# Editing a nanobody against diaminopimelate epimerase

The target was diaminopimelate epimerase from Aerococcaceae.

Target sequence: MPTQYTYTVEPHHSAAVIGSGGLDVLSTPMLIAYMENAAYLTCQEQLDDTQSTVGAQFSIQHLAPSAIQDTITVIIDYIRHEARQYYFELSAHDSNGKIATANHTRVVINKDKFMARIKT

Starting nanobody, numbered sequentially along the chain: QVQLQESGGGLVQAGGSLRLSCAASGRTSGTYAMGWFRQAPGKEREFVAAIILSNDRTNYADSVKGRFTISRDNAKNTVYLQMNSLKPEDTAVYYCAAITFGPGGLLEAYWGQGTQVTVSS

Predicted starting complex, target first:
């Protein structure tokens, strides 16, 4: 089975609560956060504690709305690691079927070096 | 960690008004939004109102639009819910929530203890 992650649509993940829309349905920003979290966790399984990844690109088609309390399954459909980058194709499903597709790129970084550069 | 304390609940007749307060203390940095939810017996917790702290934009559930107003004070430590034209259907425990960014970019909610609002006919 492909790597997958599940998320519950919490009440505070709605478009109405976070201000990305007016309806009490899963917001697109939070769906992106689920999908990025899934990609991040997948990368961390392959990296040691001195390393992490940061998002560099994300594109999504949000195809269908999801209700509060529904379960979202994020599927890693494709992953390629080349040099210091991970490339992802992701899909998301709720109880009614596919709700999104996405492409995502993550860049491998050394945690201490990355944080030091921001603080100056 | 942010700590929230609701107050202002009570018993009121239909058509009456109440004002709920939510005092925030502790670590408040990183809070994106604050809001009110309610839970009636045997029902799931439902959204009532929210305010985005960076720009004070507000949203309301359709069931309360025009009757309820969320606001906050100048010190930005307290959020209010003005409830007018109350109906028996508004009877619930009202919860304040602070919505913050957690690790991994997911939003987390911190909840108060809740305050009971009872609207009699």
């Amino acid at each position: 089975m492909p790597t997958q992650y599940t998320y519950t649509v919490e009440p505070h993940h709605s478009a109405a609560v976070i201000g990305s829309g007016g309806l009490d349905v899963l917001s697109t920003p939070m769906l992106i956060a689920y999908m990025e979290n899934a990609a991040y966790l997948t990368c961390q399984e392959q990296l040691d504690d001195t390393q992490s990844t940061v998002g560099a690109q994300f594109s999504i088609q949000h195809l269908a709305p999801s209700a509060i309390q529904d379960t979202i399954t994020v599927i890693i459909d494709y992953i390629r690691h080349e040099a210091r980058q991970y490339y992802f194709e992701l899909s998301a499903h709720d109880s009614n079927g596919k709700i999104a597709t996405a492409n995502h790129t993550r860049v491998v970084i050394n945690k201490d070096k990355f944080m030091a550069r921001i603080k100056t | 960690q942010v700590q929230l304390q609701e107050s202002g609940g009570g018993l009121v007749q239909a058509g009456g008004s109440l004002r709920l307060s939510c005092a925030a203390s502790g670590r408040t940095s990183g809070t994106y939004a604050m809001g009110w939810f309610r839970q009636a017996p045997g029902k799931e917790r439902e959204f009532v109102a929210a305010i985005i702290l960076s720009n004070d934009r507000t949203n309301y559930a359709d069931s309360v639009k025009g009757r309820f107003t969320i606001s906050r004070d100048n010190a930005k430590n307290t959020v209010y819910l003005q409830m007018n034209s109350l109906k028996p259907e508004d009877t619930a425990v009202y919860y304040c929530a602070a919505i913050t960014f957690g690790p991994g970019g997911l939003l987390e909610a911190y909840w108060g203890q809740g305050t009971q609002v009872t609207v009699s006919s």

All structures and outcomes were computed rather than measured, so read every effect on binding as a prediction.

## Variant 1: A109->P

Proline replaced A109 in the binder's CDR3 loop, where alanine had rested against target H12. The variant ranked worse than the starting design and was dropped.

It could not be placed reliably on the target, so its contacts were unknown. Proline restricts the backbone and lacks an amide hydrogen, and either feature may have disturbed the loop.

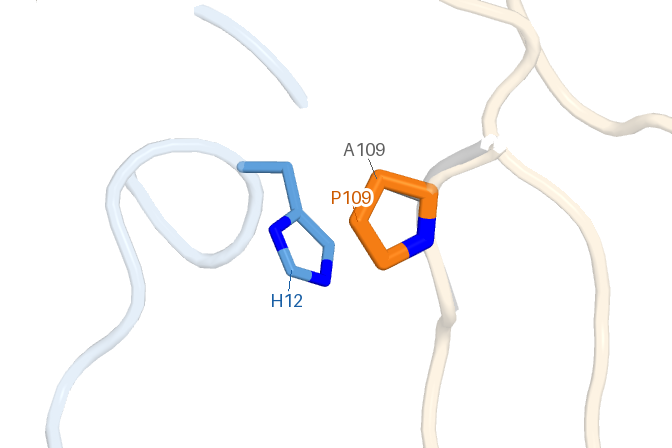
A109->P beside target H12, with the old side chain in gray, the new one in orange and the target in blue. Only one of the repeated predictions is pictured each time, with dashes for its possible hydrogen bonds; the description keeps to bonds found in a majority of the models.

## Variant 2: L106->I

CDR3 residue L106, which touched target Y7, A33 and Y34, became isoleucine. The modelled interaction got stronger, making this the best design so far.

I106 kept those partners and added target N37. Elsewhere, binder N59 gained a hydrogen bond to the backbone of target G21, while binder I99 lost contact with target V17. Isoleucine branches closer to the backbone than leucine, a shape that probably fitted this largely hydrophobic patch better.

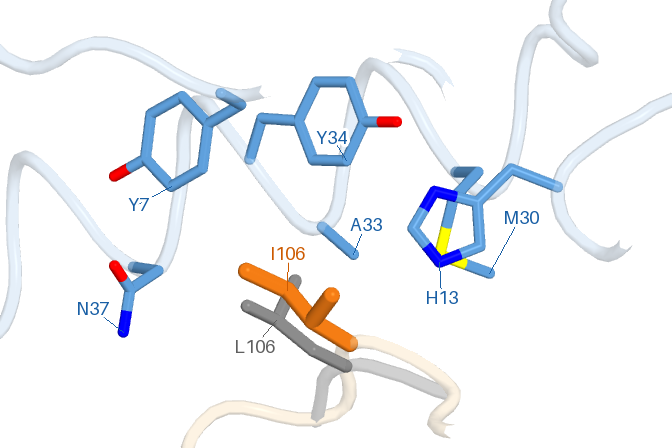
L106->I among target Y7, A33, Y34 and N37.

## Variant 3: A109->S

In the best design so far, binder A109 lay against target H12 and also hydrogen-bonded to it through its own backbone. Changing it to serine was predicted to destabilize the complex greatly, so alanine stayed.

No dependable binding pose emerged. Serine adds only a hydroxyl, but burying that group without a partner could have been costly.

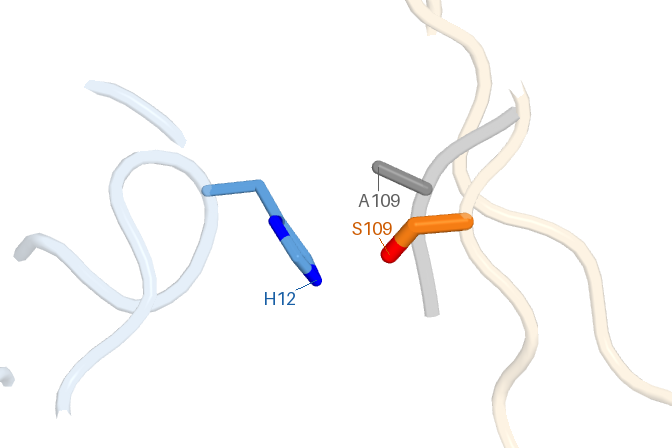
A109->S near target H12, with the variant overlaid on the earlier design's pose.

## Variant 4: I99->V

I99 in CDR3, which contacted target H12, was shortened to valine. The ranking was essentially unchanged, and isoleucine was retained.

V99 still reached H12, although binder N59 lost its hydrogen bond to target G21. Isoleucine's extra carbon apparently contributed little.

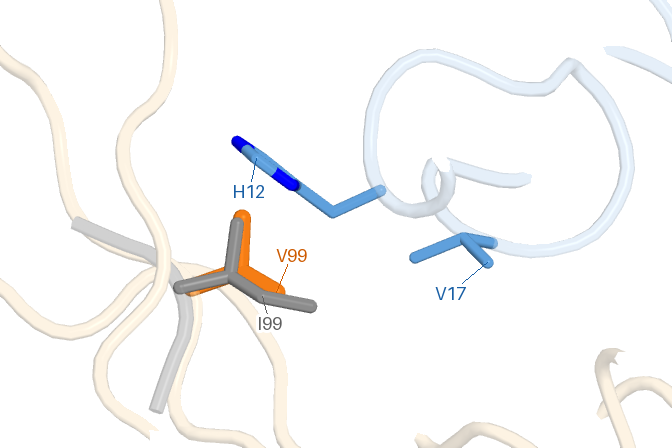
I99->V with target H12 and V17.

## Variant 5: A50->P

CDR2 residue A50 sat against target V17 and was changed to proline. This variant ranked far better and became the best design so far.

P50 also touched V17. Binder framework residue F47 gained contact with target D24, and the bond from binder N59 to target G21 disappeared, suggesting that it was dispensable. The compact proline ring may have fitted V17 more snugly or steadied the local backbone.

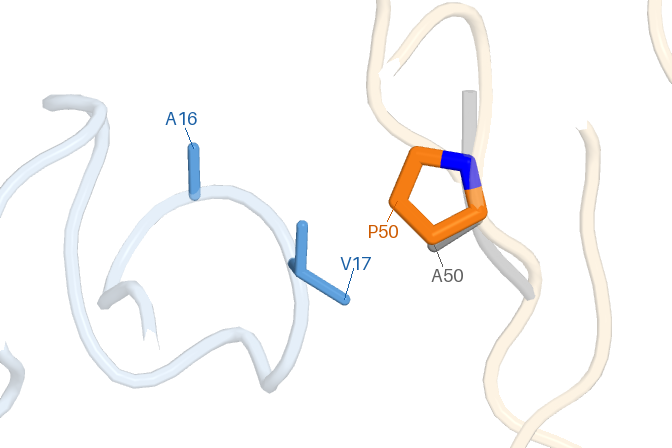
A50->P next to target A16 and V17.

## Variant 6: I106->V

Valine replaced binder I106, which had spanned target Y7, A33, Y34 and N37. The modelled interaction became much weaker, and the edit was discarded.

V106 held on to A33 and Y34 but lost Y7 and N37. Valine shares isoleucine's branching but is a carbon shorter, so this patch seemed to need reach as well as shape.

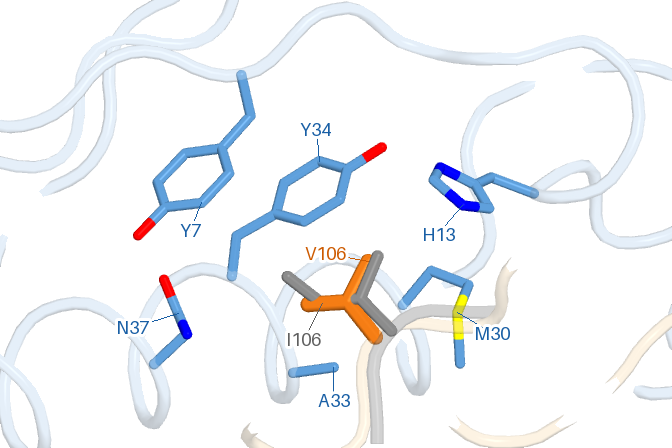
I106->V among target Y7, A33, Y34 and N37.

## Variant 7: G104->N

G104 in CDR3, which only grazed target A33 and N37, became asparagine. The edit was predicted to stabilize the complex, and it joined I106 and P50 in the best design so far.

N104 settled against target N37. A modest polar side chain probably supplied contact that glycine could not, although no new hydrogen bond appeared.

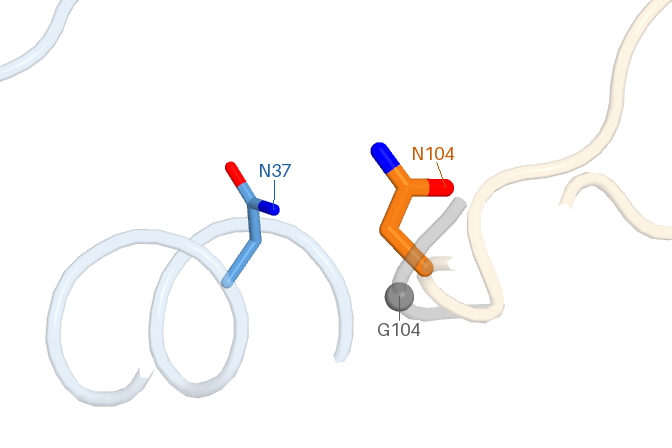
G104->N beside target N37.

## Variant 8: L107->F

Phenylalanine replaced CDR3 residue L107, whose backbone hydrogen-bonded to target H12 and H13 and which also lay against target I18 and M30. The variant ranked worse, so leucine remained.

F107 kept all of these interactions, so the contacts did not explain the loss. A flat, bulky ring may simply have fitted less comfortably.

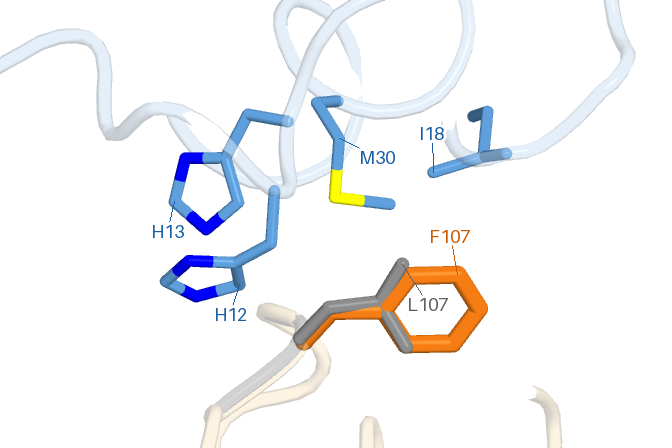
L107->F with target H12, H13, I18 and M30.

## Variant 9: R57->Q

R57 in CDR2 had no lasting contact with the target and was changed to glutamine. The modelled interaction stayed about as strong, and the edit was not carried forward.

Q57 merely brushed target G19. The position probably lay too far toward the edge of the interface for its charge to matter much.

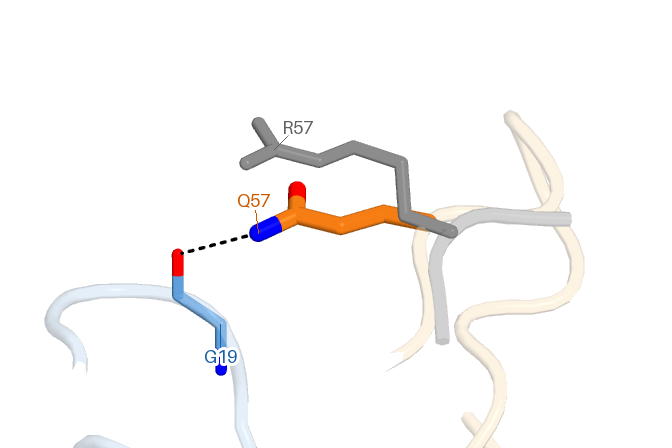
R57->Q near target G19.

## Variant 10: G105->V

CDR3 residue G105, in faint contact with target M30 and A33, became valine. A large destabilization of the complex was predicted, and glycine was kept.

V105 pressed against target A33 and binder I106 gained target M30, but binder L107 lost target I18. The added bulk may have shifted the loop, buying new contacts at the expense of a better arrangement.

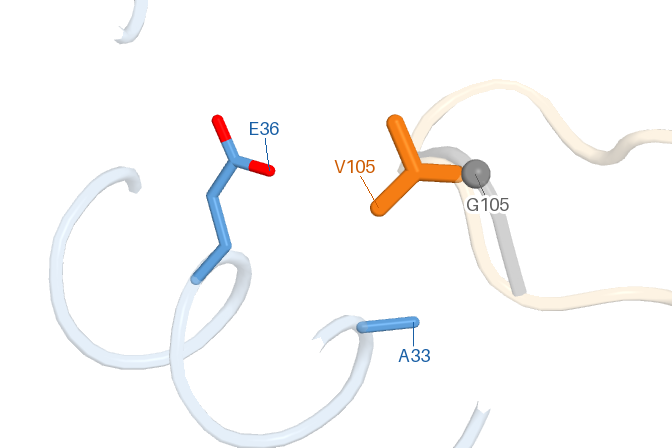
V105 and the glycine it replaced, with target A33 and E36.

## Variant 11: P50->L

Leucine took the place of binder P50, which rested on target V17. The result ranked far worse, leaving proline in place.

L50 still touched V17, but binder Y32 no longer packed against target I18, nor binder F47 against target D24. Since alanine and proline both fitted here, the larger leucine probably pushed neighbouring surfaces apart.

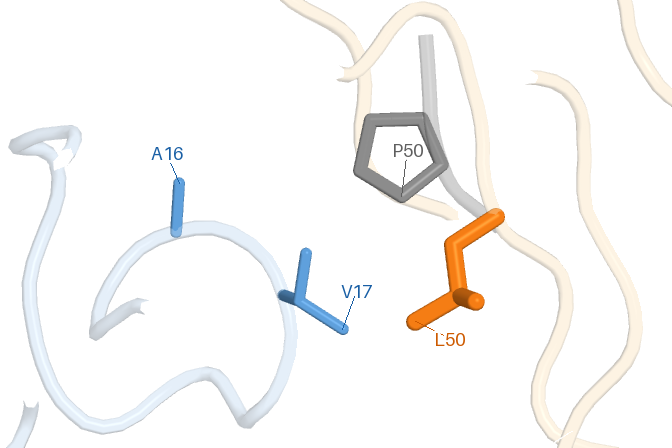
P50->L next to target A16 and V17.

## Variant 12: I106->V

Binder I106, still touching target Y7, A33, Y34 and N37, was changed to valine, this time with binder N104 present. Once more the modelled interaction got much weaker, and isoleucine stayed.

V106 again lost Y7 and N37. The nearby asparagine apparently could not compensate for the shorter side chain.

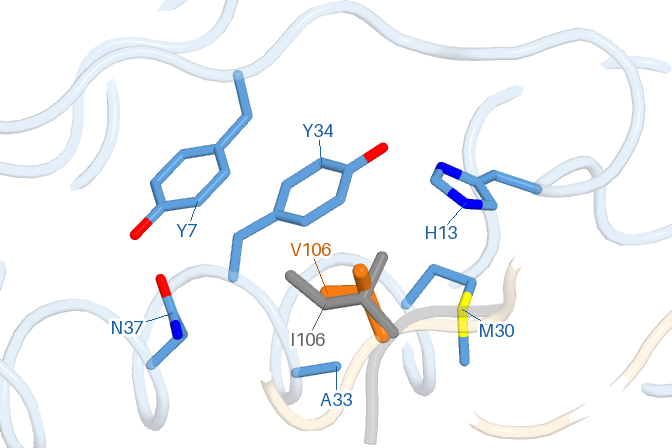
I106->V with target Y7, A33, Y34 and N37.

## Variant 13: G105->D

Aspartate replaced binder G105, which skimmed target M30 and A33. This edit was predicted to destabilize the complex severely and was rejected.

D105 made the same marginal contacts, which left the loss unexplained. A charge near nonpolar residues may have been unfavorable. Together with the valine result, this suggested that the loop needed glycine's small size or backbone freedom.

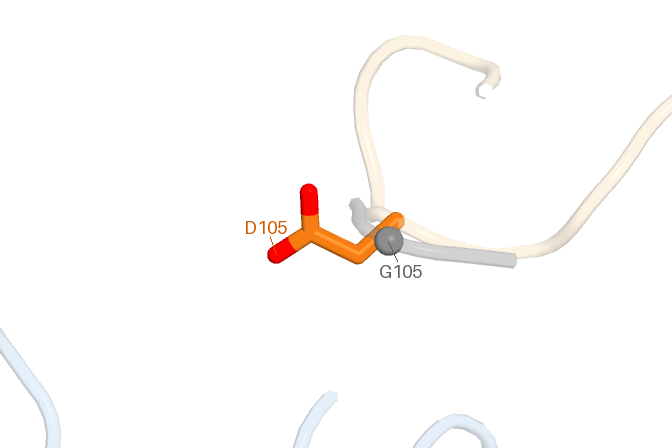
G105->D, with no target residue close enough to be drawn.

## Variant 14: N104->H

Binder N104, lying against target N37, became histidine. The variant ranked worse than the best design so far, which kept asparagine.

H104 retained N37 and also reached target Y40, so broader contact did not mean a better ranking. Asparagine's smaller amide may have suited the site better than a ring.

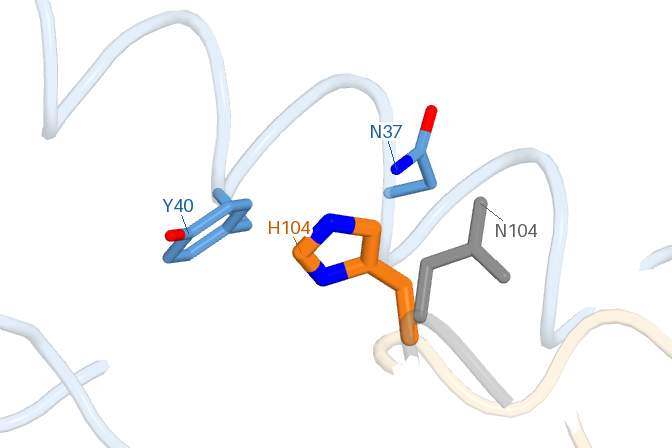
N104->H beside target N37 and Y40.

## Variant 15: Y32->I

Y32 in CDR1 leaned on target I18 and hydrogen-bonded to that residue's backbone. With isoleucine in its place, the modelled interaction became far weaker, so tyrosine was retained.

The variant's position on the target was too uncertain to assign contacts. Isoleucine has neither tyrosine's ring nor its hydroxyl, and losing either or both could have mattered.

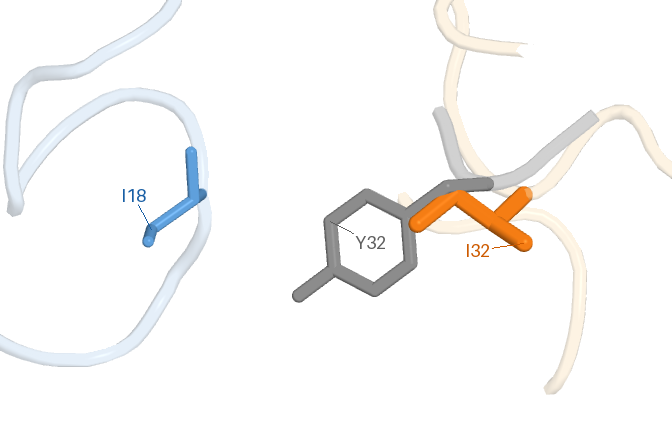
Y32->I near target I18, with the variant overlaid on the earlier design's pose.

## Variant 16: A109->L

Binder A109, which touched target H12 and made a backbone hydrogen bond to it, was enlarged to leucine. The variant ranked far worse and was set aside.

L109 still contacted H12 but lost the hydrogen bond, and binder framework residue F37 lost target P11 and H12. Crowding was a likely cause. Along with the proline and serine results, this pointed to a need for a small, nonpolar residue with an ordinary backbone.

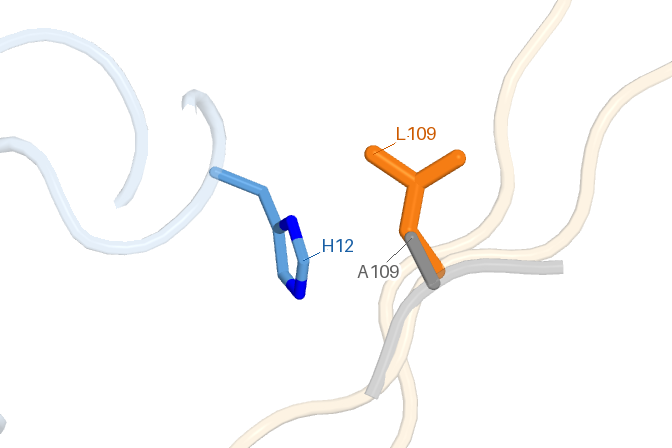
A109->L beside target H12.

## The final design: A50->P/G104->N/L106->I

The best design overall carried these three edits. It ranked far better than the starting nanobody, and its interface was predicted with confidence.

Final sequence: QVQLQESGGGLVQAGGSLRLSCAASGRTSGTYAMGWFRQAPGKEREFVAPIILSNDRTNYADSVKGRFTISRDNAKNTVYLQMNSLKPEDTAVYYCAAITFGPNGILEAYWGQGTQVTVSS

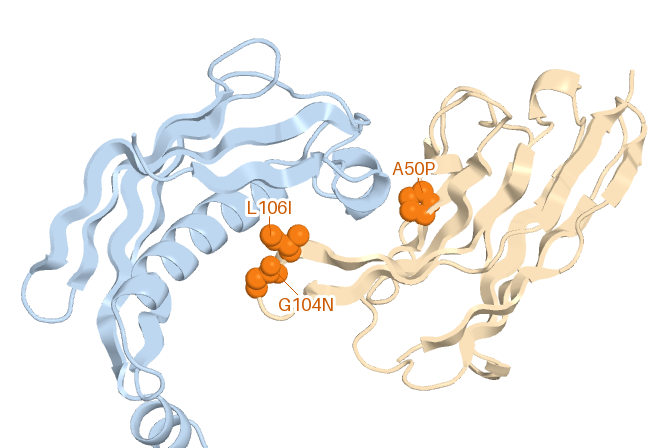
The final complex, with the target in pale blue, the binder in pale orange and the side chains of A50->P/G104->N/L106->I as orange spheres.

## What this target wants from a binder

The predictions favored a largely hydrophobic interface secured by hydrogen bonds involving the backbone. In CDR3, they preferred isoleucine at 106 to span target Y7, A33, Y34 and N37, and asparagine at 104 beside target N37. Leucine at binder 107 covered target I18 and M30 while its backbone bonded to target H12 and H13. Glycine at binder 105 and alanine at 109 outranked every replacement tried.

Around target A16, V17 and I18, the models favored a compact proline at binder 50 and tyrosine at 32. Binder F37, F47 and N59 also contacted this stretch, and binder E44 touched target Q69, but none of these was varied. Binder positions 57 and 99 each tolerated the one edit tried.

The predictions argued against leucine at binder 50 or 109, proline or serine at 109, bulk or negative charge at 105, and the aromatic rings tried at 104 and 107. They also strongly disfavored shortening binder I106 or trading Y32 for isoleucine.